Interface edits in a minibinder against a MoaD/ThiS family protein

The starting design was an 88-residue minibinder, modelled with its first two helices lying across a MoaD/ThiS family protein from Desulfarculaceae. All structures and outcomes described here are model predictions, and none was tested experimentally.

Target sequence: MRVELSQAFEKAAGVPCLDISLPGPVSLRELLELLARERAFFAKYLSYQDDALLGAHLSVFCAGRLLKLDDAVDDGDTVKLFLPVTGG

Starting design: SRNMRYISRINLIAQRLPSKYSAMALAVLNAVDSGDEKKMRNAGRKNAKKARGALKRFLKKHSGSPKSARTAQALREFIAVTQEIASQ

In silico complex, binder last:
């Protein structure tokens, strides 16, 4: 699957995008754990354990839908991450 | 920056919208993220029109409840920010 980053997110994370191989569907929560393994920058998002708390710091879109932590993504998907300014 | 403020406002509004409206938010977010002023104005105008239609249909179908009021308010805020973007 492909993880696309907003321009501000790209600047903060130091990469333009990420590719991650999934053996099957995973939740957004599990995707964030995989991302944190790939790059330590994403580890901060693991502390946001409910949708309201996560949504104040990260927005994740897939197929035109805003994802919640328990929503699934699969290897053929592309997600886009936006970094809300209010969190720094 | 003005564009980062738009991204933040739209992401926070999107967290309050039913998922059926997330595609409109994403379309505007992508345009603002691109930094292309013409793309931003066009996305703002197009999605403000879509959101005005969506609000009209929503209010016709749902009335009087606090839950409906929250969705209607989020749609009004989305219309306002997209109209600002369209007017640049």
């Amino acid at each position: 699957m492909r993880v696309e980053l907003s321009q501000a997110f790209e600047k903060a994370a130091g990469v333009p995008c990420l590719d991650i191989s999934l053996p099957g569907p995973v939740s957004l929560r599990e995707l964030l754990e995989l991302l944190a393994r790939e790059r330590a920058f994403f580890a901060k998002y693991l502390s946001y354990q409910d949708d309201a708390l996560l949504g104040a710091h990260l927005s994740v879109f897939c197929a035109g839908r805003l994802l919640k932590l328990d929503d699934a993504v699969d290897d053929g998907d592309t997600v886009k991450l936006f970094l809300p300014v209010t969190g720094g | 920056s003005r564009n980062m403020r738009y991204i933040s406002r739209i992401n926070l509004i999107a967290q309050r919208l039913p998922s059926k409206y997330s595609a409109m938010a994403l379309a505007v977010l992508n345009a603002v993220d691109s930094g292309d002023e013409k793309k931003m104005r066009n996305a703002g105008r197009k999605n403000a029109k879509k959101a005005r239609g969506a609000l009209k249909r929503f209010l016709k179908k749902h009335s009087g409840s606090p839950k409906s009021a929250r969705t209607a308010q989020a749609l009004r805020e989305f219309i306002a920010v997209t109209q600002e973007i369209a007017s640049q």

On binder helix 1, S8 rested against target V85. N11 and Q15 both hydrogen-bonded to target S59, with N11 also touching target F82 and P84, and Q15 target G55 and L66. On helix 2, S22 lay against target R65, and A23 shared a backbone hydrogen bond with target G64. Binder L26 and L29 covered F61 and F82, aromatic residues on the target's strands. Binder N30 hydrogen-bonded to target K80, while D33 formed a salt bridge with that lysine, hydrogen-bonded to target Q7 and touched target S6 and F82.

Each new design was made from the best one so far, called the working design, and compared with it.

Design 1 introduced S8->H and A14->L, and the predicted call was a large reduction in binding. H8 kept the contact with target V85, and L14 settled against target F61 and L66, which alanine had only grazed. Binder Q15, however, lost its hydrogen bond to target S59, possibly because the added bulk shifted helix 1.

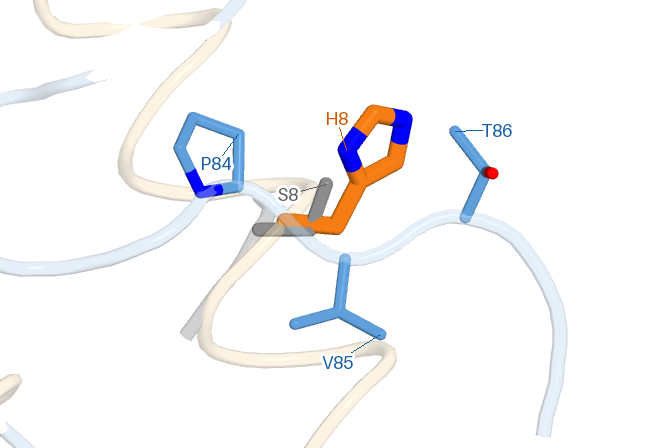
S8->H beside target P84, V85 and T86, with the old side chain in gray, the new one in orange and target residues in blue. Dashes in these pictures mark polar contacts in a single prediction; the description keeps to bonds found in a majority of the models.

Carrying S19->D and L29->Q, design 2 was predicted to bind far worse than the working design. D19 gained salt bridges with target R65 and K68, and binder S8 reached target P84. Position 29 kept target F82 but lost F61, and binder Q15 again lost its bond to target S59. The new charge pairs may not have compensated for placing a polar amide on the aromatic patch.

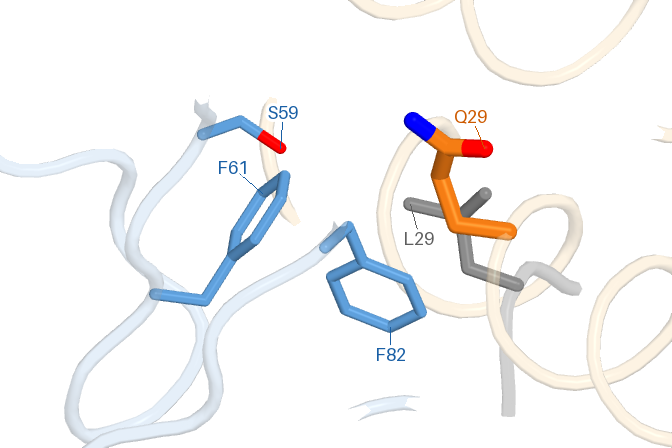
L29->Q with target S59, F61 and F82.

Design 3, with M4->W, L26->V and D33->H, was annotated by the model as strongly affinity-reducing. It could not be placed reliably on the target, so its contacts were unknown. The edits shortened a side chain covering target F61 and F82, removed the charge paired with target K80 and added bulk near target A8, any of which could have contributed.

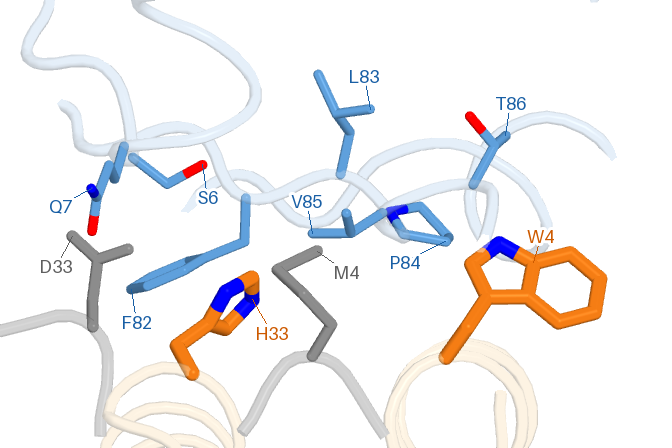
D33->H and M4->W with target S6, Q7, F82, P84 and V85.

Per the model, Q15->N, L29->V and D33->P in design 4 probably impaired recognition of the target severely. No dependable binding arrangement emerged. The shorter side chains at 15 and 29 may have fallen short of target S59 and F61, while proline cannot form a salt bridge with target K80 and tends to distort helices.

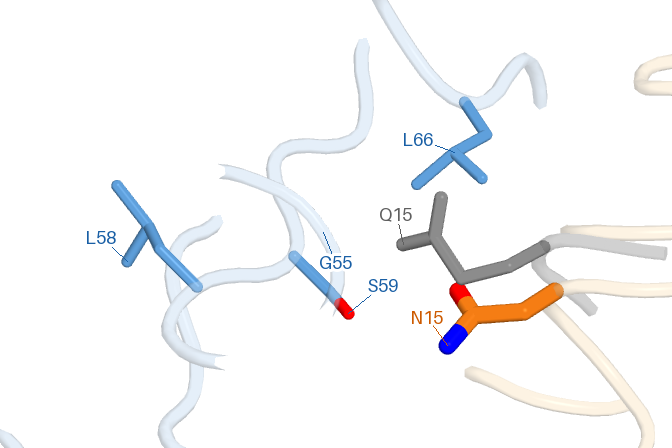
Q15->N with target G55, L58, S59 and L66.

After Q15->Y and S22->W, the predicted affinity of design 5 stood above that of the working design. Y15 traded the hydrogen bond to target S59 for one to the backbone of target L67, and lay against target L54, G55, S59 and L66. W22 extended serine's contact with target R65 to include L66. Binder M4 reached target P84, and I7 reached target F82 and P84, although the backbone bonds from binder A23 to target G64 and from binder D33 to target Q7 disappeared. Broader packing plausibly outweighed these losses. Both edits were carried forward in the new working design.

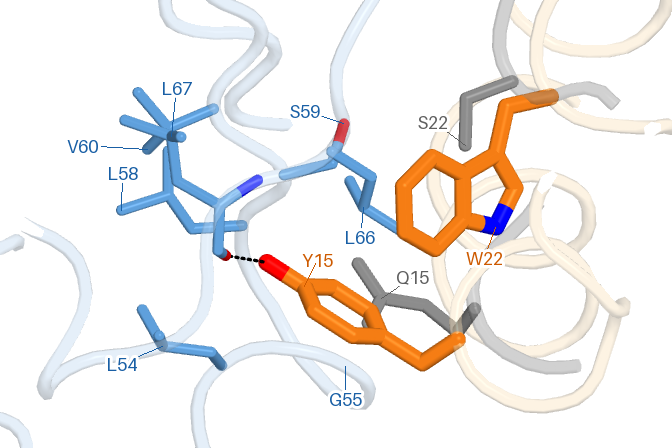
Q15->Y and S22->W with target L54, G55, S59, L66 and L67.

For design 6, with N11->F and L26->A, the prediction was sharply reduced binding. The model found no convincing placement. In the working design, N11 had hydrogen-bonded to target S59 and the backbone of target F82, which a phenyl ring cannot do. Alanine would also offer target F61 and F82 much less surface than leucine.

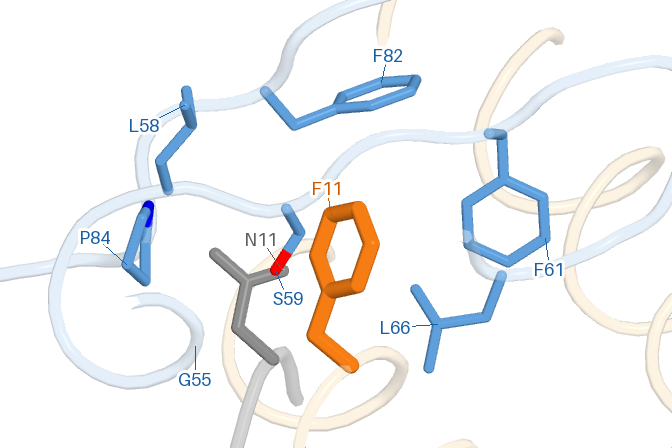
N11->F with target L58, S59, F82 and P84.

Carrying L12->K, Y15->H and W22->D, design 7 was predicted to bind better than the working design. K12 still touched target A56 but lost the packing and backbone bond with target G55. H15 stayed against target L54, G55 and L66, and hydrogen-bonded to the target backbone at L58 instead of L67. D22 retained target R65 and L66 and added a hydrogen bond to the L66 backbone, while binder L26 gained contact with target G64. Compact polar side chains may suit the exposed backbone of these loops, and an acid may be comfortable beside target R65, although no salt bridge appeared. All three edits were carried forward as the working design, their separate contributions unresolved.

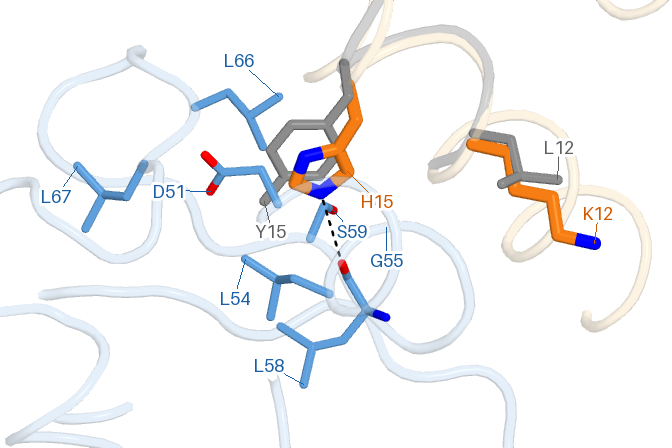
Y15->H and L12->K with target L54, G55, L58, L66 and L67.

The computed annotation for L26->V, N30->V and D33->R in design 8 was strongly affinity-reducing. The binder's position was left uncertain. Both polar partners of target K80 had been replaced, and arginine could have repelled that lysine. Valine also reaches less far than leucine and is less favorable in a helix.

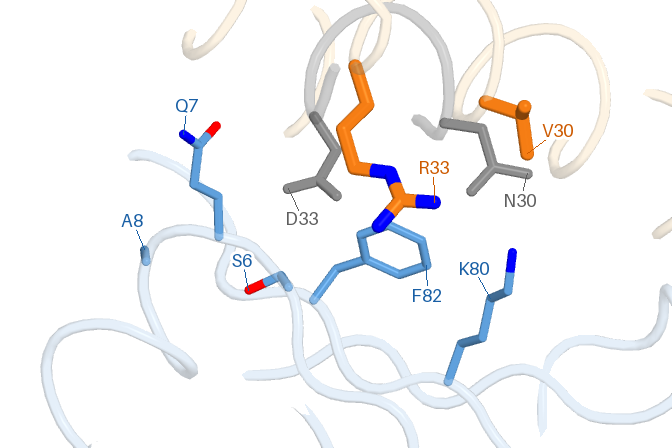
D33->R and N30->V with target S6, Q7, K80 and F82.

According to the model, M4->L, D22->P and L29->F in design 9 probably impaired recognition greatly. There was no trustworthy complex to inspect. Proline could not supply the side-chain bond from D22 to the target L66 backbone, and phenylalanine may have crowded target F61 and F82. Leucine might also have fitted target A8 and P84 less well than the more flexible methionine.

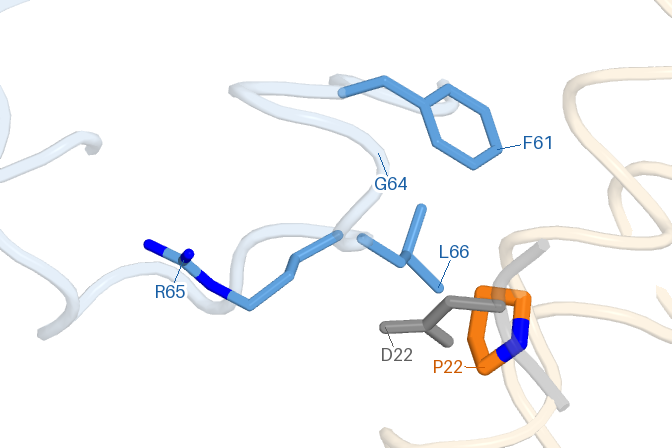
D22->P with target F61, G64, R65 and L66.

Modelled affinity after D22->M and L26->V, in design 10, stood far below that of the working design. The binding geometry was unresolved. Methionine lacked the carboxylate that had bonded to the target L66 backbone, and valine may have covered target F61, G64 and F82 less completely.

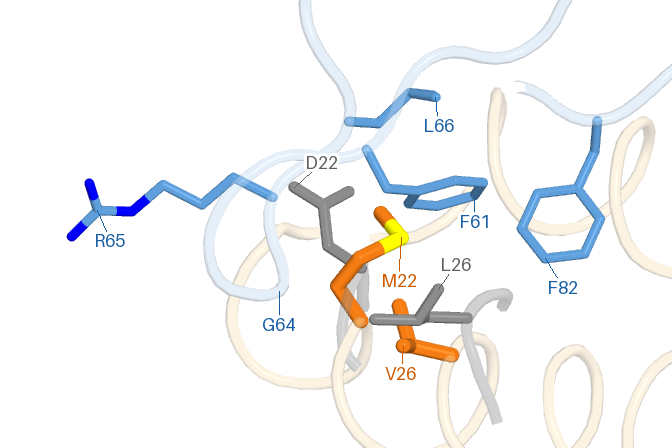
D22->M and L26->V with target F61, G64, R65, L66 and F82.

Design 11 combined N11->Q, H15->T and D22->I, and the predicted call was much weaker binding. Q11 preserved the hydrogen bonds to target S59 and F82. T15 only brushed target L66, losing target L54, G55 and the bond to L58. I22 added packing with target F61 and G64 but gave up the L66 backbone bond. Binder M4 moved from target P84 to V85, and I7 lost target F82 and P84. Extra hydrophobic contact at 22 apparently could not offset the lost backbone bonds and looser helix 1.

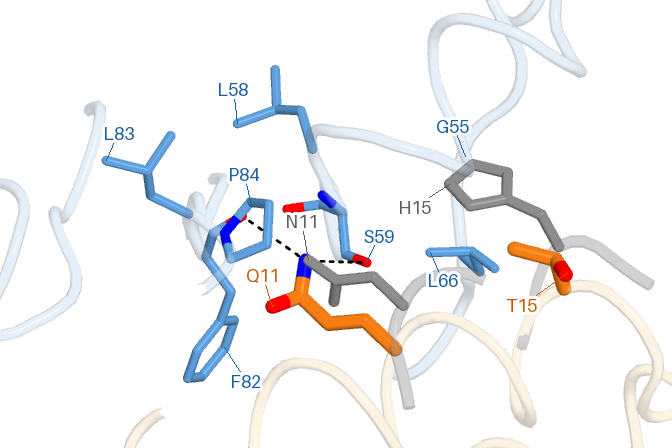
N11->Q and H15->T with target G55, L58, S59, L66 and F82.

With A23->P, A25->E and D33->N, design 12 was expected to bind far worse than the working design. P23 lost alanine's marginal contact with target G64, and E25 remained at the fringe of target F61. N33 kept the aspartate's packing and its bond to the target Q7 backbone, but not the salt bridge with target K80. This suggested a role for the charge, although proline within helix 2 could also have been costly.

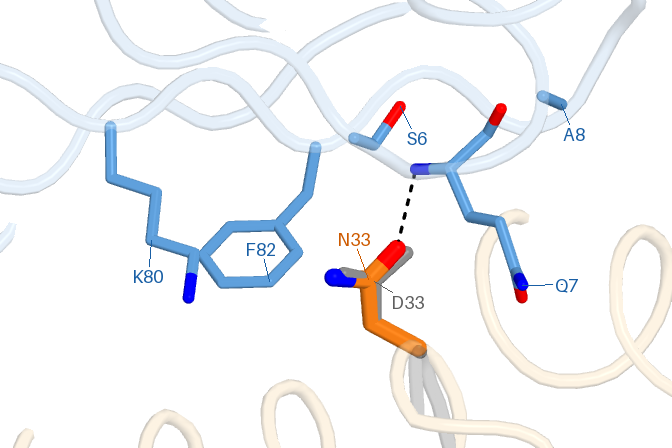
D33->N with target S6, Q7, K80 and F82.

The model classed H15->M, N30->E and D33->H, in design 13, as strongly affinity-reducing. It gave no reliable bound structure. Methionine could not be expected to reproduce histidine's bond to the target L58 backbone, and an acid at 30 may have been a poor substitute for D33 as the partner of target K80.

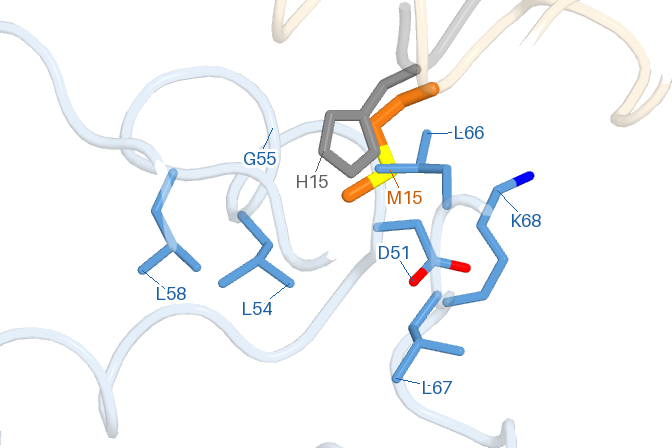
H15->M with target L54, G55, L58 and L66.

Per the model, L26->A and D33->R in design 14 probably caused a large loss of recognition. The binder again had no well-defined placement. Reduced coverage of target F61 and F82 and a reversed charge beside target K80 were both plausible causes.

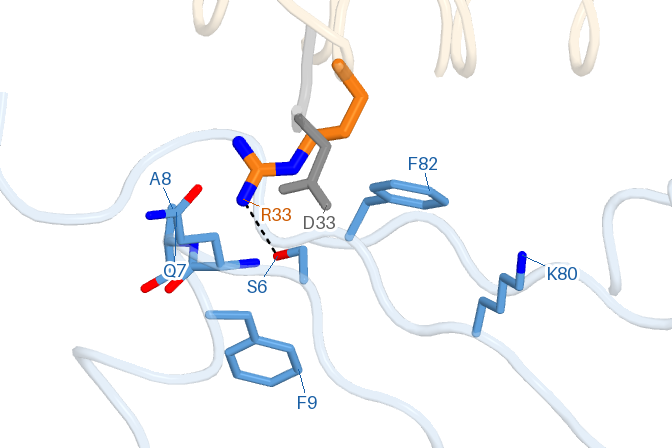
D33->R with target S6, Q7, K80 and F82.

Following S8->T, H15->Q and N30->Q, the computed affinity of design 15 fell far below that of the working design. T8 touched target P84 as serine had. Q15 kept target G55 and hydrogen-bonded to target K68, but lost target L54, L66 and the L58 backbone bond. Q30 lay against target F82 instead of bonding to K80, and binder D33 lost its salt bridge too. The longer amide may have disturbed the polar arrangement around that lysine.

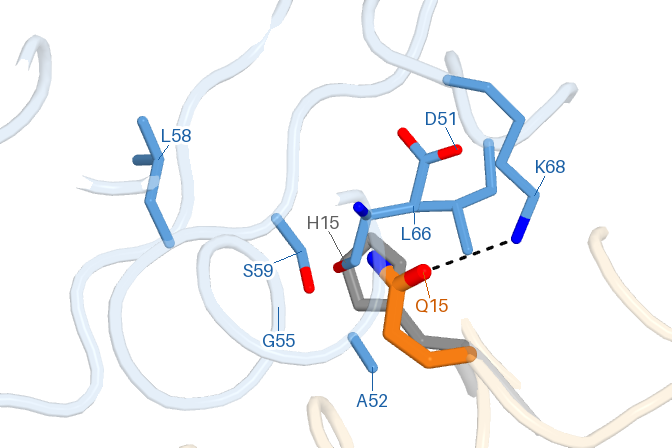
H15->Q with target G55, L58, L66 and K68.

Design 16 made the edits H15->Q and D22->S, and the prediction was reduced binding. Restoring these starting residues brought back the bonds from binder Q15 to target S59 and from binder A23 to target G64. It removed the bonds to the target L58 and L66 backbones and the contact with target L54, while binder M4 lost target P84 and I7 lost target F82 and P84. Because K12 remained, the comparison supported H15 and D22 as a pair, without separating them.

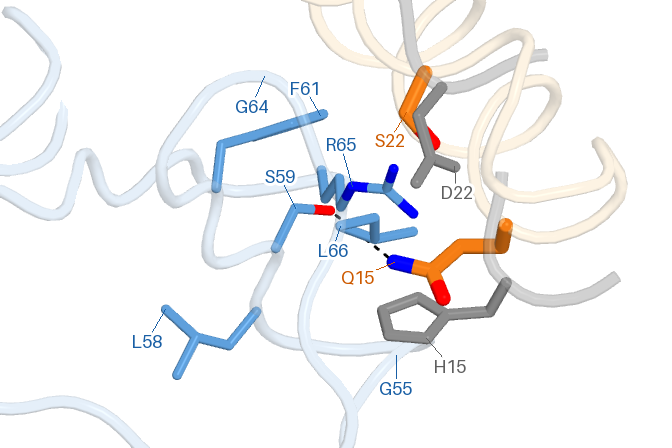
H15->Q and D22->S with target G55, L58, S59, R65 and L66.

Carrying I7->A, N11->I and L29->V, design 17 was predicted to bind far worse than the working design. A7 lost target F82 and P84, and V29 lost target F61. I11 touched target G55, S59 and P84 but made none of asparagine's hydrogen bonds. Binder K12 also left target A56, H15 lost its bond to target L58, and D33 its salt bridge with target K80, suggesting a loosening across both helices.

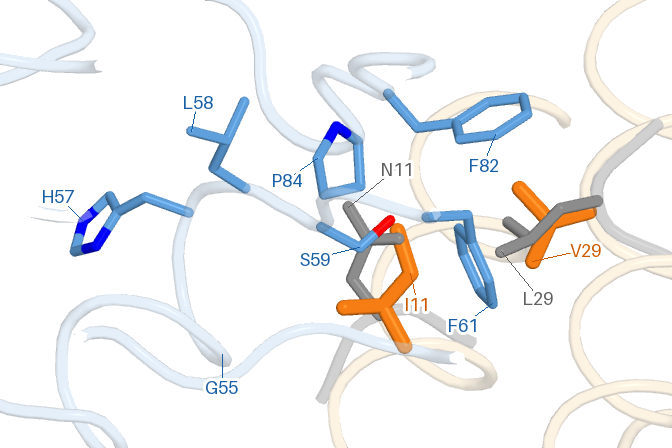
N11->I and L29->V with target G55, S59, F61, F82 and P84.

For L26->I and N30->Q in design 18, the predicted annotation was strongly affinity-reducing. I26 kept target F61 and F82 but lost G64, and Q30 again exchanged the hydrogen bond to target K80 for contact with F82. These modest changes only partly explained so large a drop.

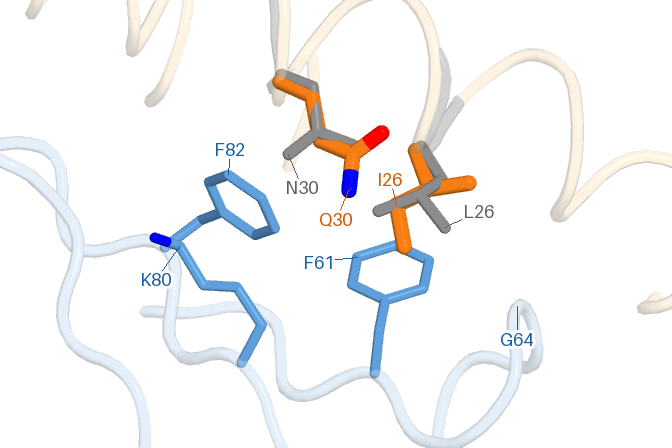
L26->I and N30->Q with target F61, G64, K80 and F82.

Design 7 was the best overall. It differed from the start by L12->K, Q15->H and S22->D, had a confidently modelled interface and was predicted to bind better than the starting design.

Final design: SRNMRYISRINKIAHRLPSKYDAMALAVLNAVDSGDEKKMRNAGRKNAKKARGALKRFLKKHSGSPKSARTAQALREFIAVTQEIASQ

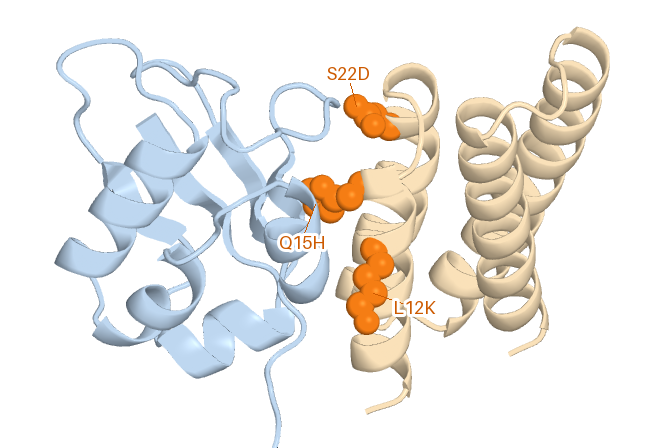
The whole final complex, with the target in pale blue, the binder in pale orange and the side chains that differ from the start as orange spheres.

Every design changed several residues, so preferences at single positions remained inferences. On binder helix 2, the predictions favored leucines at 26 and 29 over target F61 and F82, with a short amide at 30 and an acid at 33 facing target K80. On helix 1, they favored asparagine at 11, bonding to target S59 and the F82 backbone, supported by hydrophobic M4 and I7 near target P84. At the target's loops, they favored side chains that both packed and hydrogen-bonded to the backbone, best represented by H15 toward target L58 and D22 toward target L66. They disfavored designs that shrank or reshaped the central leucines, neutralized or reversed the charge at 33, put proline in helix 2, or gained hydrophobic contact at the expense of these hydrogen bonds.